# Mutating a nanobody against a superoxide dismutase maturation protease

The target was the nickel-type superoxide dismutase maturation protease from an Anaerolineales bacterium, or possibly one domain of it.

Target sequence: MKTARWLFPPLLVVFLLFMWGGWHKRELVLWAVGRRRRFRVVENSMLPTFREGDEVLVAVGEKRPFSPGDIVIAQHPLKEIKLIKRVDRVLADGRLFLLGDNPAESSDSRAFGPVVQQMIIGRVTGKF

Starting nanobody: EVQLVESGGGLVQAGGSLRLSCVASGIILRGRILAWYRQPPGNERDWVATIYGSKTLYADSVKGRFTVSRDNAKNTLYLQMNSLEPEDTATYYCWDERKQIWGQGTLVTVSS

A model of the two together, with the target as the first chain:
Amino acid sequence: MKTARWLFPPLLVVFLLFMWGGWHKRELVLWAVGRRRRFRVVENSMLPTFREGDEVLVAVGEKRPFSPGDIVIAQHPLKEIKLIKRVDRVLADGRLFLLGDNPAESSDSRAFGPVVQQMIIGRVTGKF
Amino acid sequence: EVQLVESGGGLVQAGGSLRLSCVASGIILRGRILAWYRQPPGNERDWVATIYGSKTLYADSVKGRFTVSRDNAKNTLYLQMNSLEPEDTATYYCWDERKQIWGQGTLVTVSS
Repeated sequence: MKTARWLFPPLLVVFLLFMWGGWHKRELVLWAVGRRRRFRVVENSMLPTFREGDEVLVAVGEKRPFSPGDIVIAQHPLKEIKLIKRVDRVLADGRLFLLGDNPAESSDSRAFGPVVQQMIIGRVTGKF
Repeated sequence: EVQLVESGGGLVQAGGSLRLSCVASGIILRGRILAWYRQPPGNERDWVATIYGSKTLYADSVKGRFTVSRDNAKNTLYLQMNSLEPEDTATYYCWDERKQIWGQGTLVTVSS
């Protein structure tokens, strides 16, 4: 009598690891060469997307323009603190209107208007 | 109870001036980010101006014509509006960032 075996195809496993590892390898290399910075979220303005204590990877030094939906780290225009916000829209002159995902706890462009691109430190690319 | 009460609105001819006041009670305005907004008839509230300490920011549509200021002794926020245009017609609101509260608004109508 022949016994049936369940085989997990190693090519499928290798392919799944390749798909996962490709993105993770790229992010690790970019972090190692200084193209990524790690930031900790210290507020709840991006709930439920980010919670206080979450850590995010941020692409720094990018030259391409930001788009609506991007999440950015920006210098506050009035205080010596950094913000994490979502780009709601890009104005014709290239300024960004920033909003938090949690309107009840967000101080954003509703309070200080759009920000110049020079105030953007970088774009959030992932969360740990 | 924390309240913001706007006043000084009214009817004014194009090219004219008005000064709006926002008197606060239950909070001290010094050291806060404070803003003016406006809501044109049938439209959403739009940001107009912000003050924090000596720093001020203005929407492009009002820069050069409007001046935001604060009198800490009177616990009052002001908006000086000059060279008014019919497009400035709106209900004007003051806003406190820390408490995220609004006043009741004051109507400004600019006739052509």

Residues are numbered sequentially along each chain, not by an antibody scheme. All structures and all gains or losses in binding were computed, and none was checked by experiment.

The site centered on two stretches of the target: a loop from H76 to K79, and a segment from P103 to P114 containing a short helix, S109 to F112. The nanobody's I33 in CDR1 and Y52, K55 and L57 in CDR2 gathered around target L78. Its framework residues Y37 and W47 lay along the helix, while its T50 hydrogen-bonded to the backbone of target A111. From CDR3, W95 rested on target A111, E97 hydrogen-bonded to target S107, and Q100 to the backbone of target S106. Binder D60 formed a salt bridge with target R95.

## 1. R98→K

The calculation was indifferent to R98→K in CDR3, and the starting design remained the parent sequence. Neither arginine nor lysine held a steady contact with the target, so the swap kept the positive charge and had little at the interface to disturb.

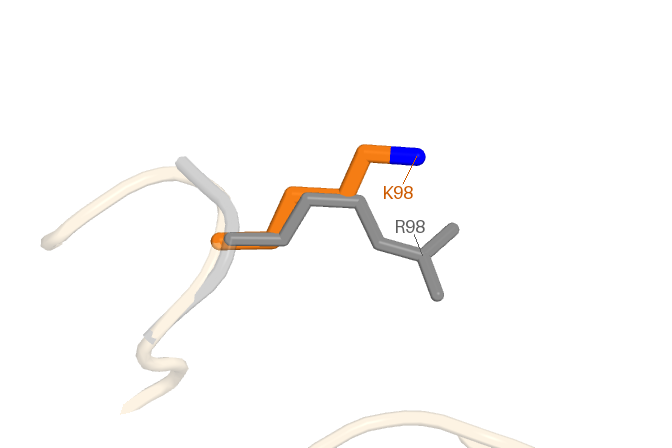
R98→K, with the old side chain in gray and the new one in orange; target residues, blue in the close-ups, are too distant to be drawn here. Only one of the repeated predictions is pictured each time, with dashes for its possible hydrogen bonds; only those that persist from model to model count as bonds in the text.

## 2. E97→H

E97→H in CDR3 was strongly disfavored by the calculation and was dropped. The glutamate had lain against target S107 and hydrogen-bonded to it, whereas the histidine mutant could not be placed on the target with confidence. A carboxylate is a good acceptor for a serine hydroxyl, and a mostly neutral ring probably could not reproduce that arrangement.

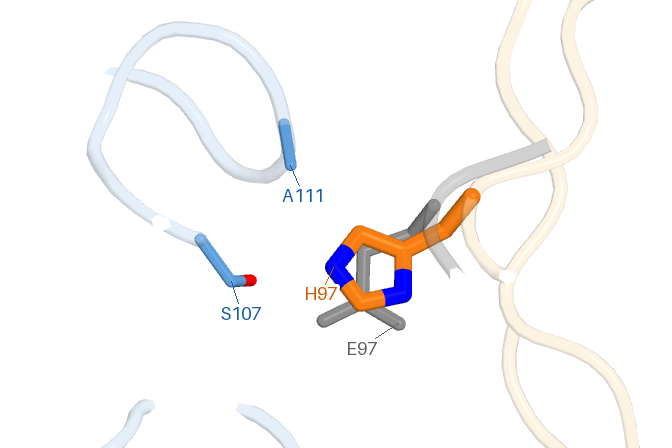
E97→H beside target S107 and A111.

## 3. Y58→R/E97→D

The calculation favored Y58→R/E97→D, which became the parent sequence. Binder position 58, in CDR2, made no lasting target contact as either tyrosine or arginine. D97 kept the hydrogen bond and packing with target S107 and also lay against target A111, while binder W95 loosened its contact with that alanine.

Aspartate carries the same charge on a shorter, less flexible side chain, which may have fitted this spot more closely. The contacts pointed to position 97, but this mutant alone could not separate the two mutations.

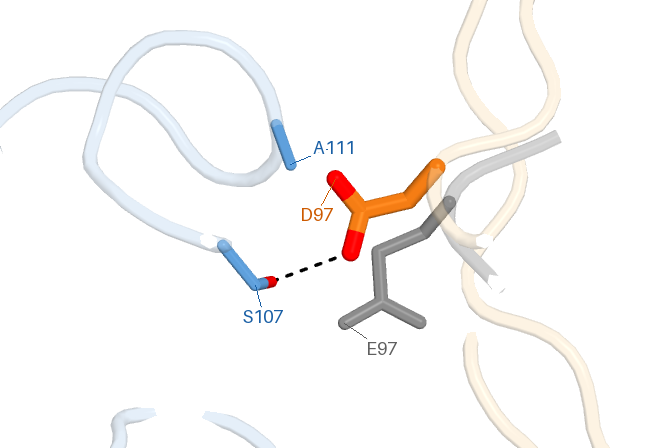
E97→D with target S107 and A111.

## 4. Y52→W/L57→F

Y52→W/L57→F, which enlarged two CDR2 side chains, was heavily disfavored. In the parent sequence, Y52 lay against target L78 and K79, and L57 against target P77, L78 and F112. The mutant had no reliable binding geometry. Larger rings may have crowded the target loop, although either mutation could have been responsible.

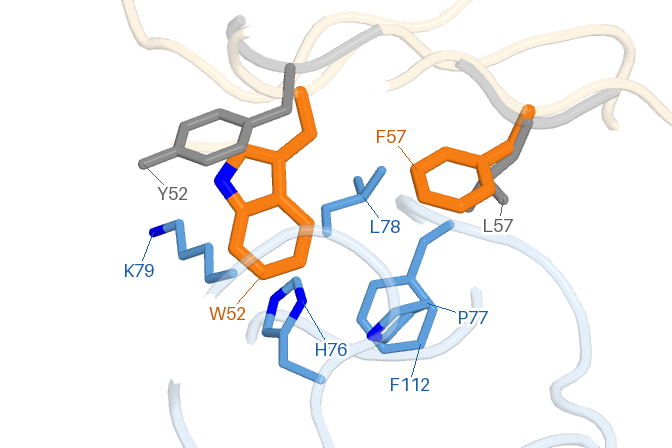
Y52→W/L57→F laid onto the parent's pose, with target H76, P77, L78, K79 and F112.

## 5. L57→G

Removing a CDR2 side chain with L57→G was also disfavored by a wide margin. The leucine had bridged target P77 and L78 in the loop and F112 in the helix, and without it no convincing complex emerged. Glycine offers nothing to cover that nonpolar patch and makes the backbone more flexible, and both effects may have mattered.

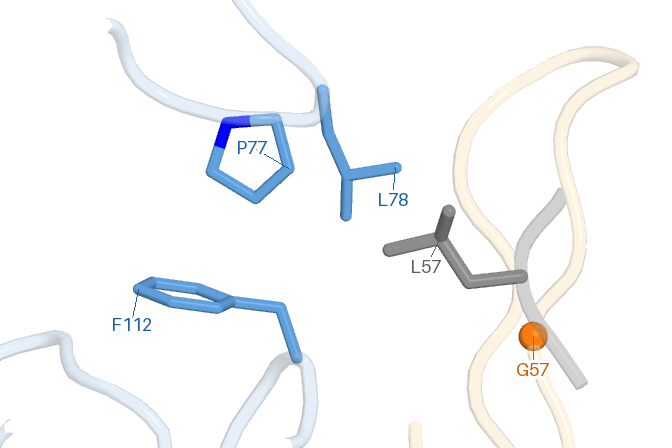
L57→G next to target P77, L78 and F112.

## 6. S54→D

S54→D in CDR2 was neither favored nor disfavored, and the parent sequence kept its serine. Although close in sequence to binder Y52 and K55, this position had no stable contact with the target before or after. The added negative charge apparently found no partner.

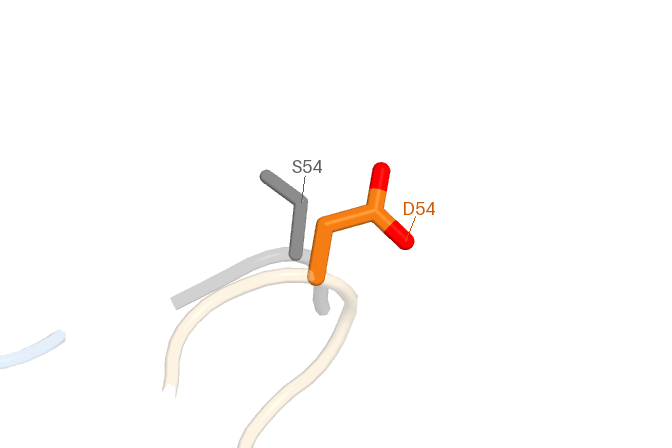
S54→D, with no target residue near enough to draw.

## 7. L57→P

The calculation disfavored L57→P. Proline still touched target L78, but the leucine's contacts with target P77 and F112 were gone. The penalty was milder than with glycine, as would be expected if a compact nonpolar ring covered part of the patch but lacked the reach to span it. Proline's constraint on the backbone could also have contributed.

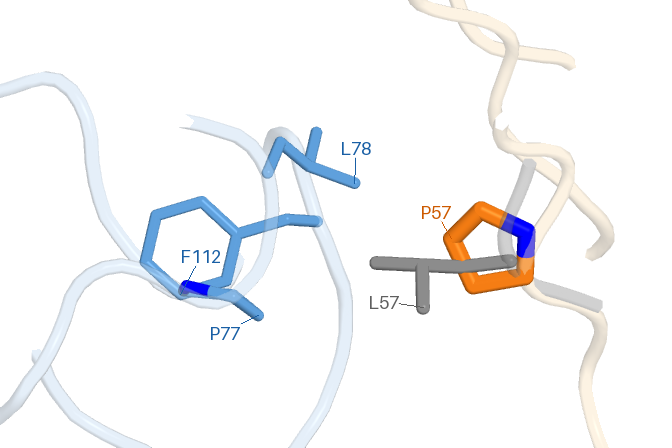
L57→P with target P77, L78 and F112.

## 8. R30→K

R30→K in CDR1 left predicted binding essentially unchanged and was not carried forward. As at binder position 98, one basic residue replaced another, and neither engaged the target in any sustained way.

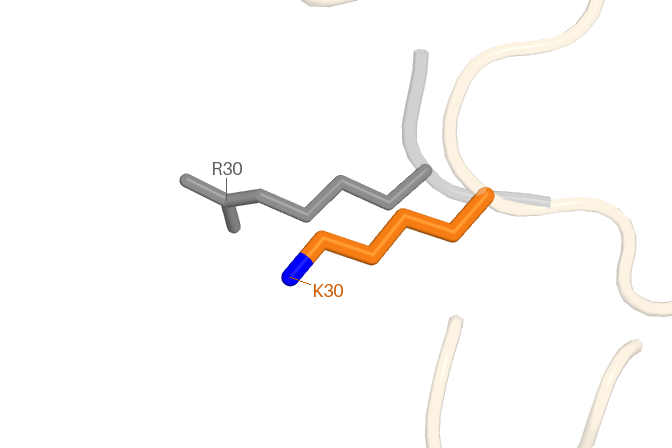
R30→K, with no target residue within drawing distance.

## 9. D97→E

D97→E, which restored the starting glutamate while keeping R58, was disfavored by the calculation. The hydrogen bond to target S107 survived, but residue 97 no longer lay against target A111. Binder W95 regained its packing on that alanine, and binder W47 lost its contact with target P114.

This reversal isolated position 97 and showed that aspartate was preferred in its own right. Since both acids bonded to the serine, the difference probably lay in the closer fit of the shorter one. D97 stayed.

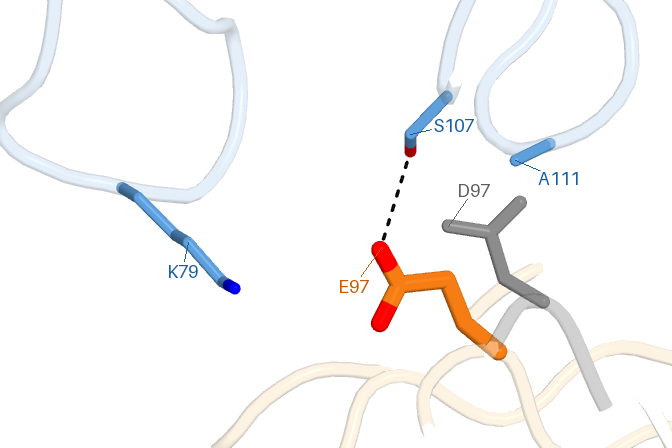
D97→E among target K79, S107 and A111.

## 10. T50→Y

T50→Y in CDR2 was sharply disfavored. The threonine had hydrogen-bonded to the backbone of target A111 and rested against target F112, but the tyrosine mutant gave no trustworthy placement. A short residue that already reaches the target's backbone probably leaves little room for an aromatic ring.

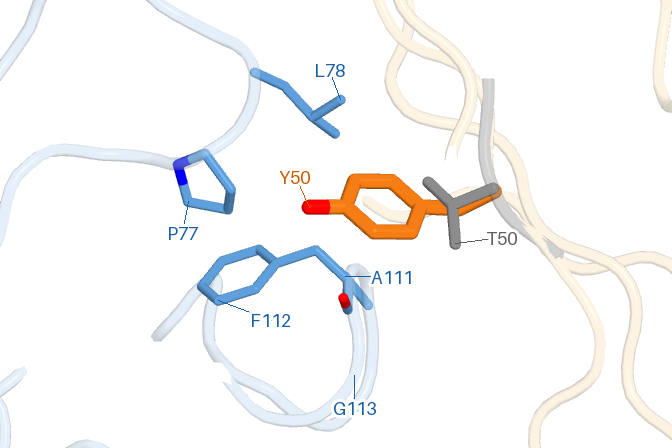
T50→Y superimposed on the parent's pose, with target P77, L78, A111, F112 and G113.

## 11. Y52→E/L57→F

The calculation strongly disfavored Y52→E/L57→F. The parent's packing around target L78 gave way to a complex too uncertain to interpret. A glutamate might in principle pair with target K79, but it also replaces a broad ring with a charge beside a leucine. Because L57→F was present both here and in mutant 4, the phenylalanine could equally have caused both losses.

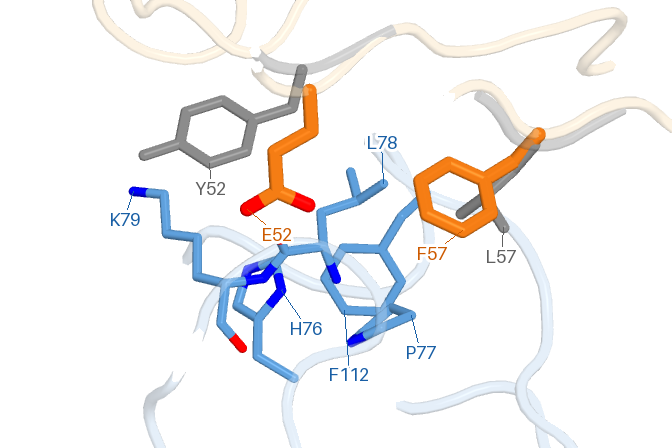
Y52→E/L57→F laid onto the parent's pose, showing target H76, P77, L78, K79 and F112.

## 12. D97→A

Trimming the CDR3 aspartate with D97→A was heavily disfavored, and the nanobody's position on the target became uncertain. Alanine might still have touched target A111, but its methyl group cannot hydrogen-bond to target S107. Shortness alone therefore seemed insufficient at this position without the carboxylate.

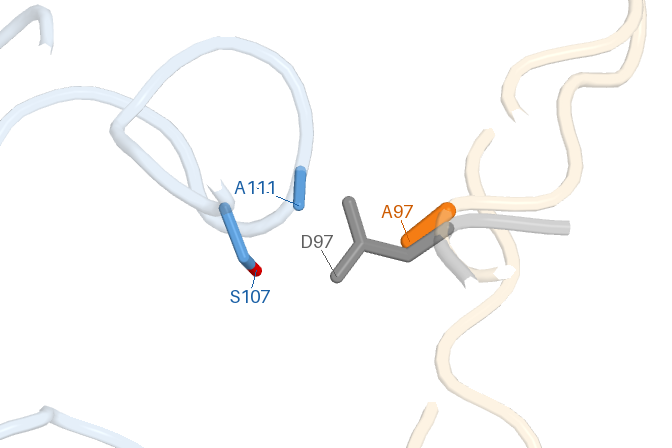
D97→A facing target S107 and A111.

## 13. T50→L/Y52→V

T50→L/Y52→V was disfavored by a large margin, with no dependable model of the complex. Leucine added bulk at binder position 50 and removed the hydroxyl that had bonded to target A111. Valine at 52 removed the ring that had covered target L78 and K79. Crowding at one position and lost packing at the other were both plausible, and the two could not be separated.

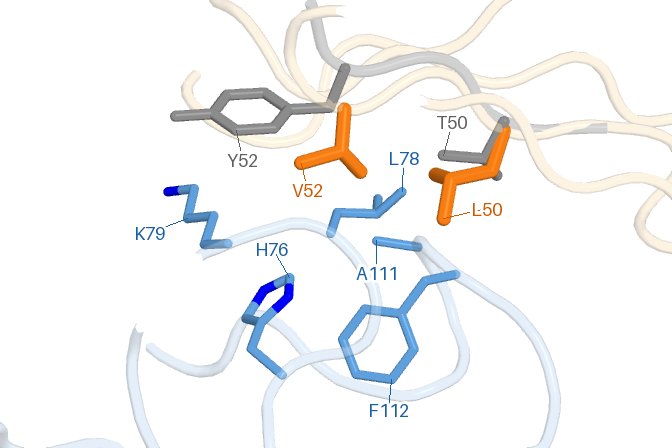
T50→L/Y52→V overlaid on the parent's pose, with target H76, L78, K79, A111 and F112.

## 14. T50→F

T50→F was strongly disfavored by the calculation. Where threonine had fitted against target A111 and F112, phenylalanine left the nanobody without a well-defined pose. It fared like tyrosine, which suggested that the trouble came from the bulk of the ring they share.

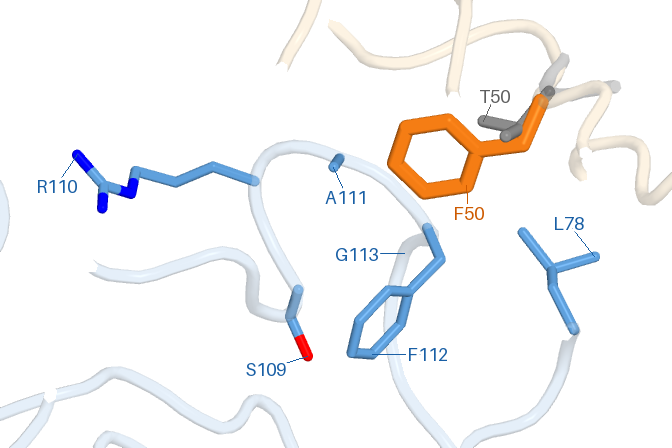
T50→F laid onto the parent's pose, with target L78 and S109 through G113.

## 15. W95→Y

W95→Y in CDR3 was favored and joined R58 and D97 in the parent sequence. With aspartate at 97, the tryptophan had only grazed target A111, whereas tyrosine packed against it. The smaller ring may have settled more easily beside the helix while still presenting a flat face to the alanine.

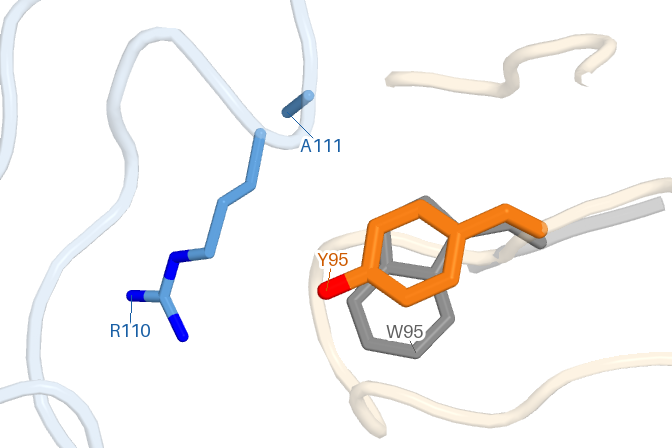
W95→Y beside target R110 and A111.

## 16. D97→L

Against the updated parent sequence, D97→L was sharply disfavored. The aspartate had engaged target S107 and A111, and no credible arrangement was found with leucine. The two side chains have a similar branched shape, but leucine has neither charge nor hydrogen-bonding atoms. Together with the histidine and alanine mutants, this argued that the position needed the acid's chemistry.

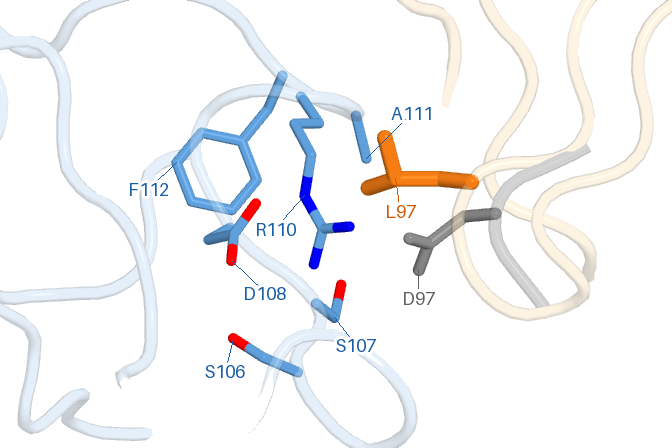
D97→L superimposed on the parent's pose, with target S106, S107, D108, R110, A111 and F112.

## 17. T50→A

The calculation favored T50→A, and it was carried into the parent sequence. Alanine gave up the threonine's hydrogen bond to the backbone of target A111 and only brushed target L78, A111 and F112. Meanwhile binder W47 gained a hydrogen bond to the A111 backbone, and binder I33 lost its packing on target L78.

A smaller residue may have let the helix settle toward W47, which then supplied a replacement bond. This fitted the tyrosine and phenylalanine results: space at position 50 seemed to matter more than the contacts made by its own side chain.

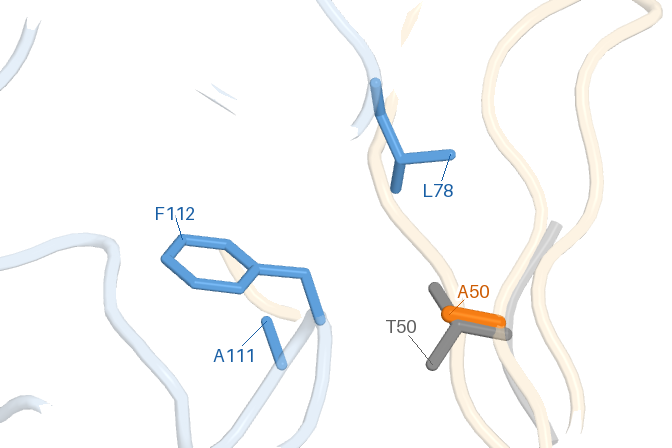
T50→A with target L78, A111 and F112.

## 18. L57→R/Y95→R

L57→R/Y95→R was strongly disfavored and was not kept. Binder R57 still lay against target P77 and L78, but traded the leucine's packing on F112 for hydrogen bonds to the backbone of target F112, G113 and P114. The arginine at binder position 95 lost the tyrosine's contact with target A111 and only skimmed target R110.

Elsewhere, binder D97 and Q100 lost their packing on target A111 and A104, respectively, while binder I33 regained target L78 and binder K55 formed a salt bridge with target E80. The new polar contacts may not have repaid the lost nonpolar packing and the cost of stripping water from charged groups. Neither arginine could be blamed individually.

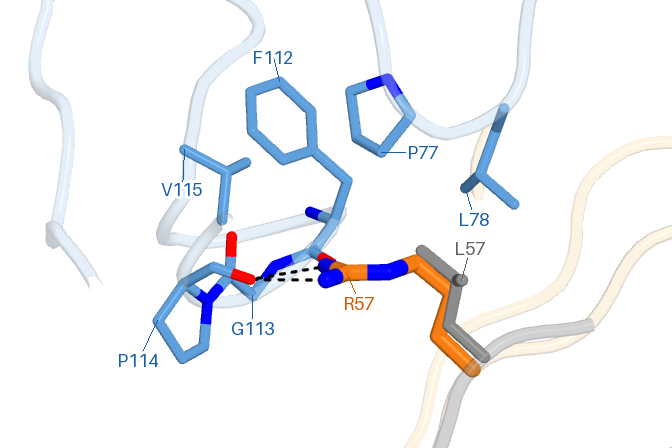
L57→R with target P77, L78, F112, G113, P114 and V115.

## The best design and what the target wants

The best design was mutant 17, which carried T50→A/Y58→R/W95→Y/E97→D. The calculation strongly favored it over the starting nanobody, and its interface was predicted with confidence.

Final sequence: EVQLVESGGGLVQAGGSLRLSCVASGIILRGRILAWYRQPPGNERDWVAAIYGSKTLRADSVKGRFTVSRDNAKNTLYLQMNSLEPEDTATYYCYDDRKQIWGQGTLVTVSS

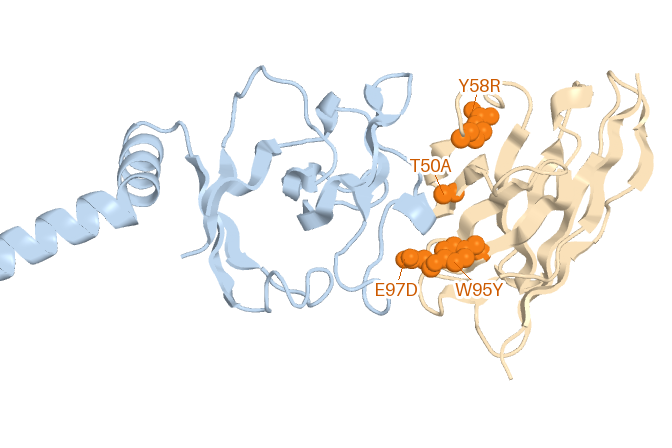
The whole final complex, with the target in pale blue, the nanobody in pale orange and the side chains that differ from the start as orange spheres.

In this model, binder Y37 and W47 hydrogen-bonded to the backbone of target R110 and A111, and binder Q100 to that of target P103 and S106. Binder D60 kept its salt bridge with target R95, although it sat near target D93, and binder K63 lay near the similarly charged target R95. None of these binder positions was mutated, so their importance remained untested. The mutations at binder positions 30, 54 and 98, which lacked steady contacts, made little difference, and Y58→R was never tested alone.

The predictions favor a binder that fits closely around target A111 and covers the nonpolar patch formed by target P77, L78 and F112. On the nanobody, that means an acid at 97 to meet target S107, preferably aspartate; tyrosine over tryptophan at 95; a small residue at 50, preferably alanine; and leucine at 57 to span loop and helix. Tyrosine at 52 is the cautious choice against target L78 and K79, although it was only replaced in double mutants. The predictions argue against aromatic bulk at 50, removing the carboxylate at 97, glycine or proline at 57, and arginines at 57 and 95 together.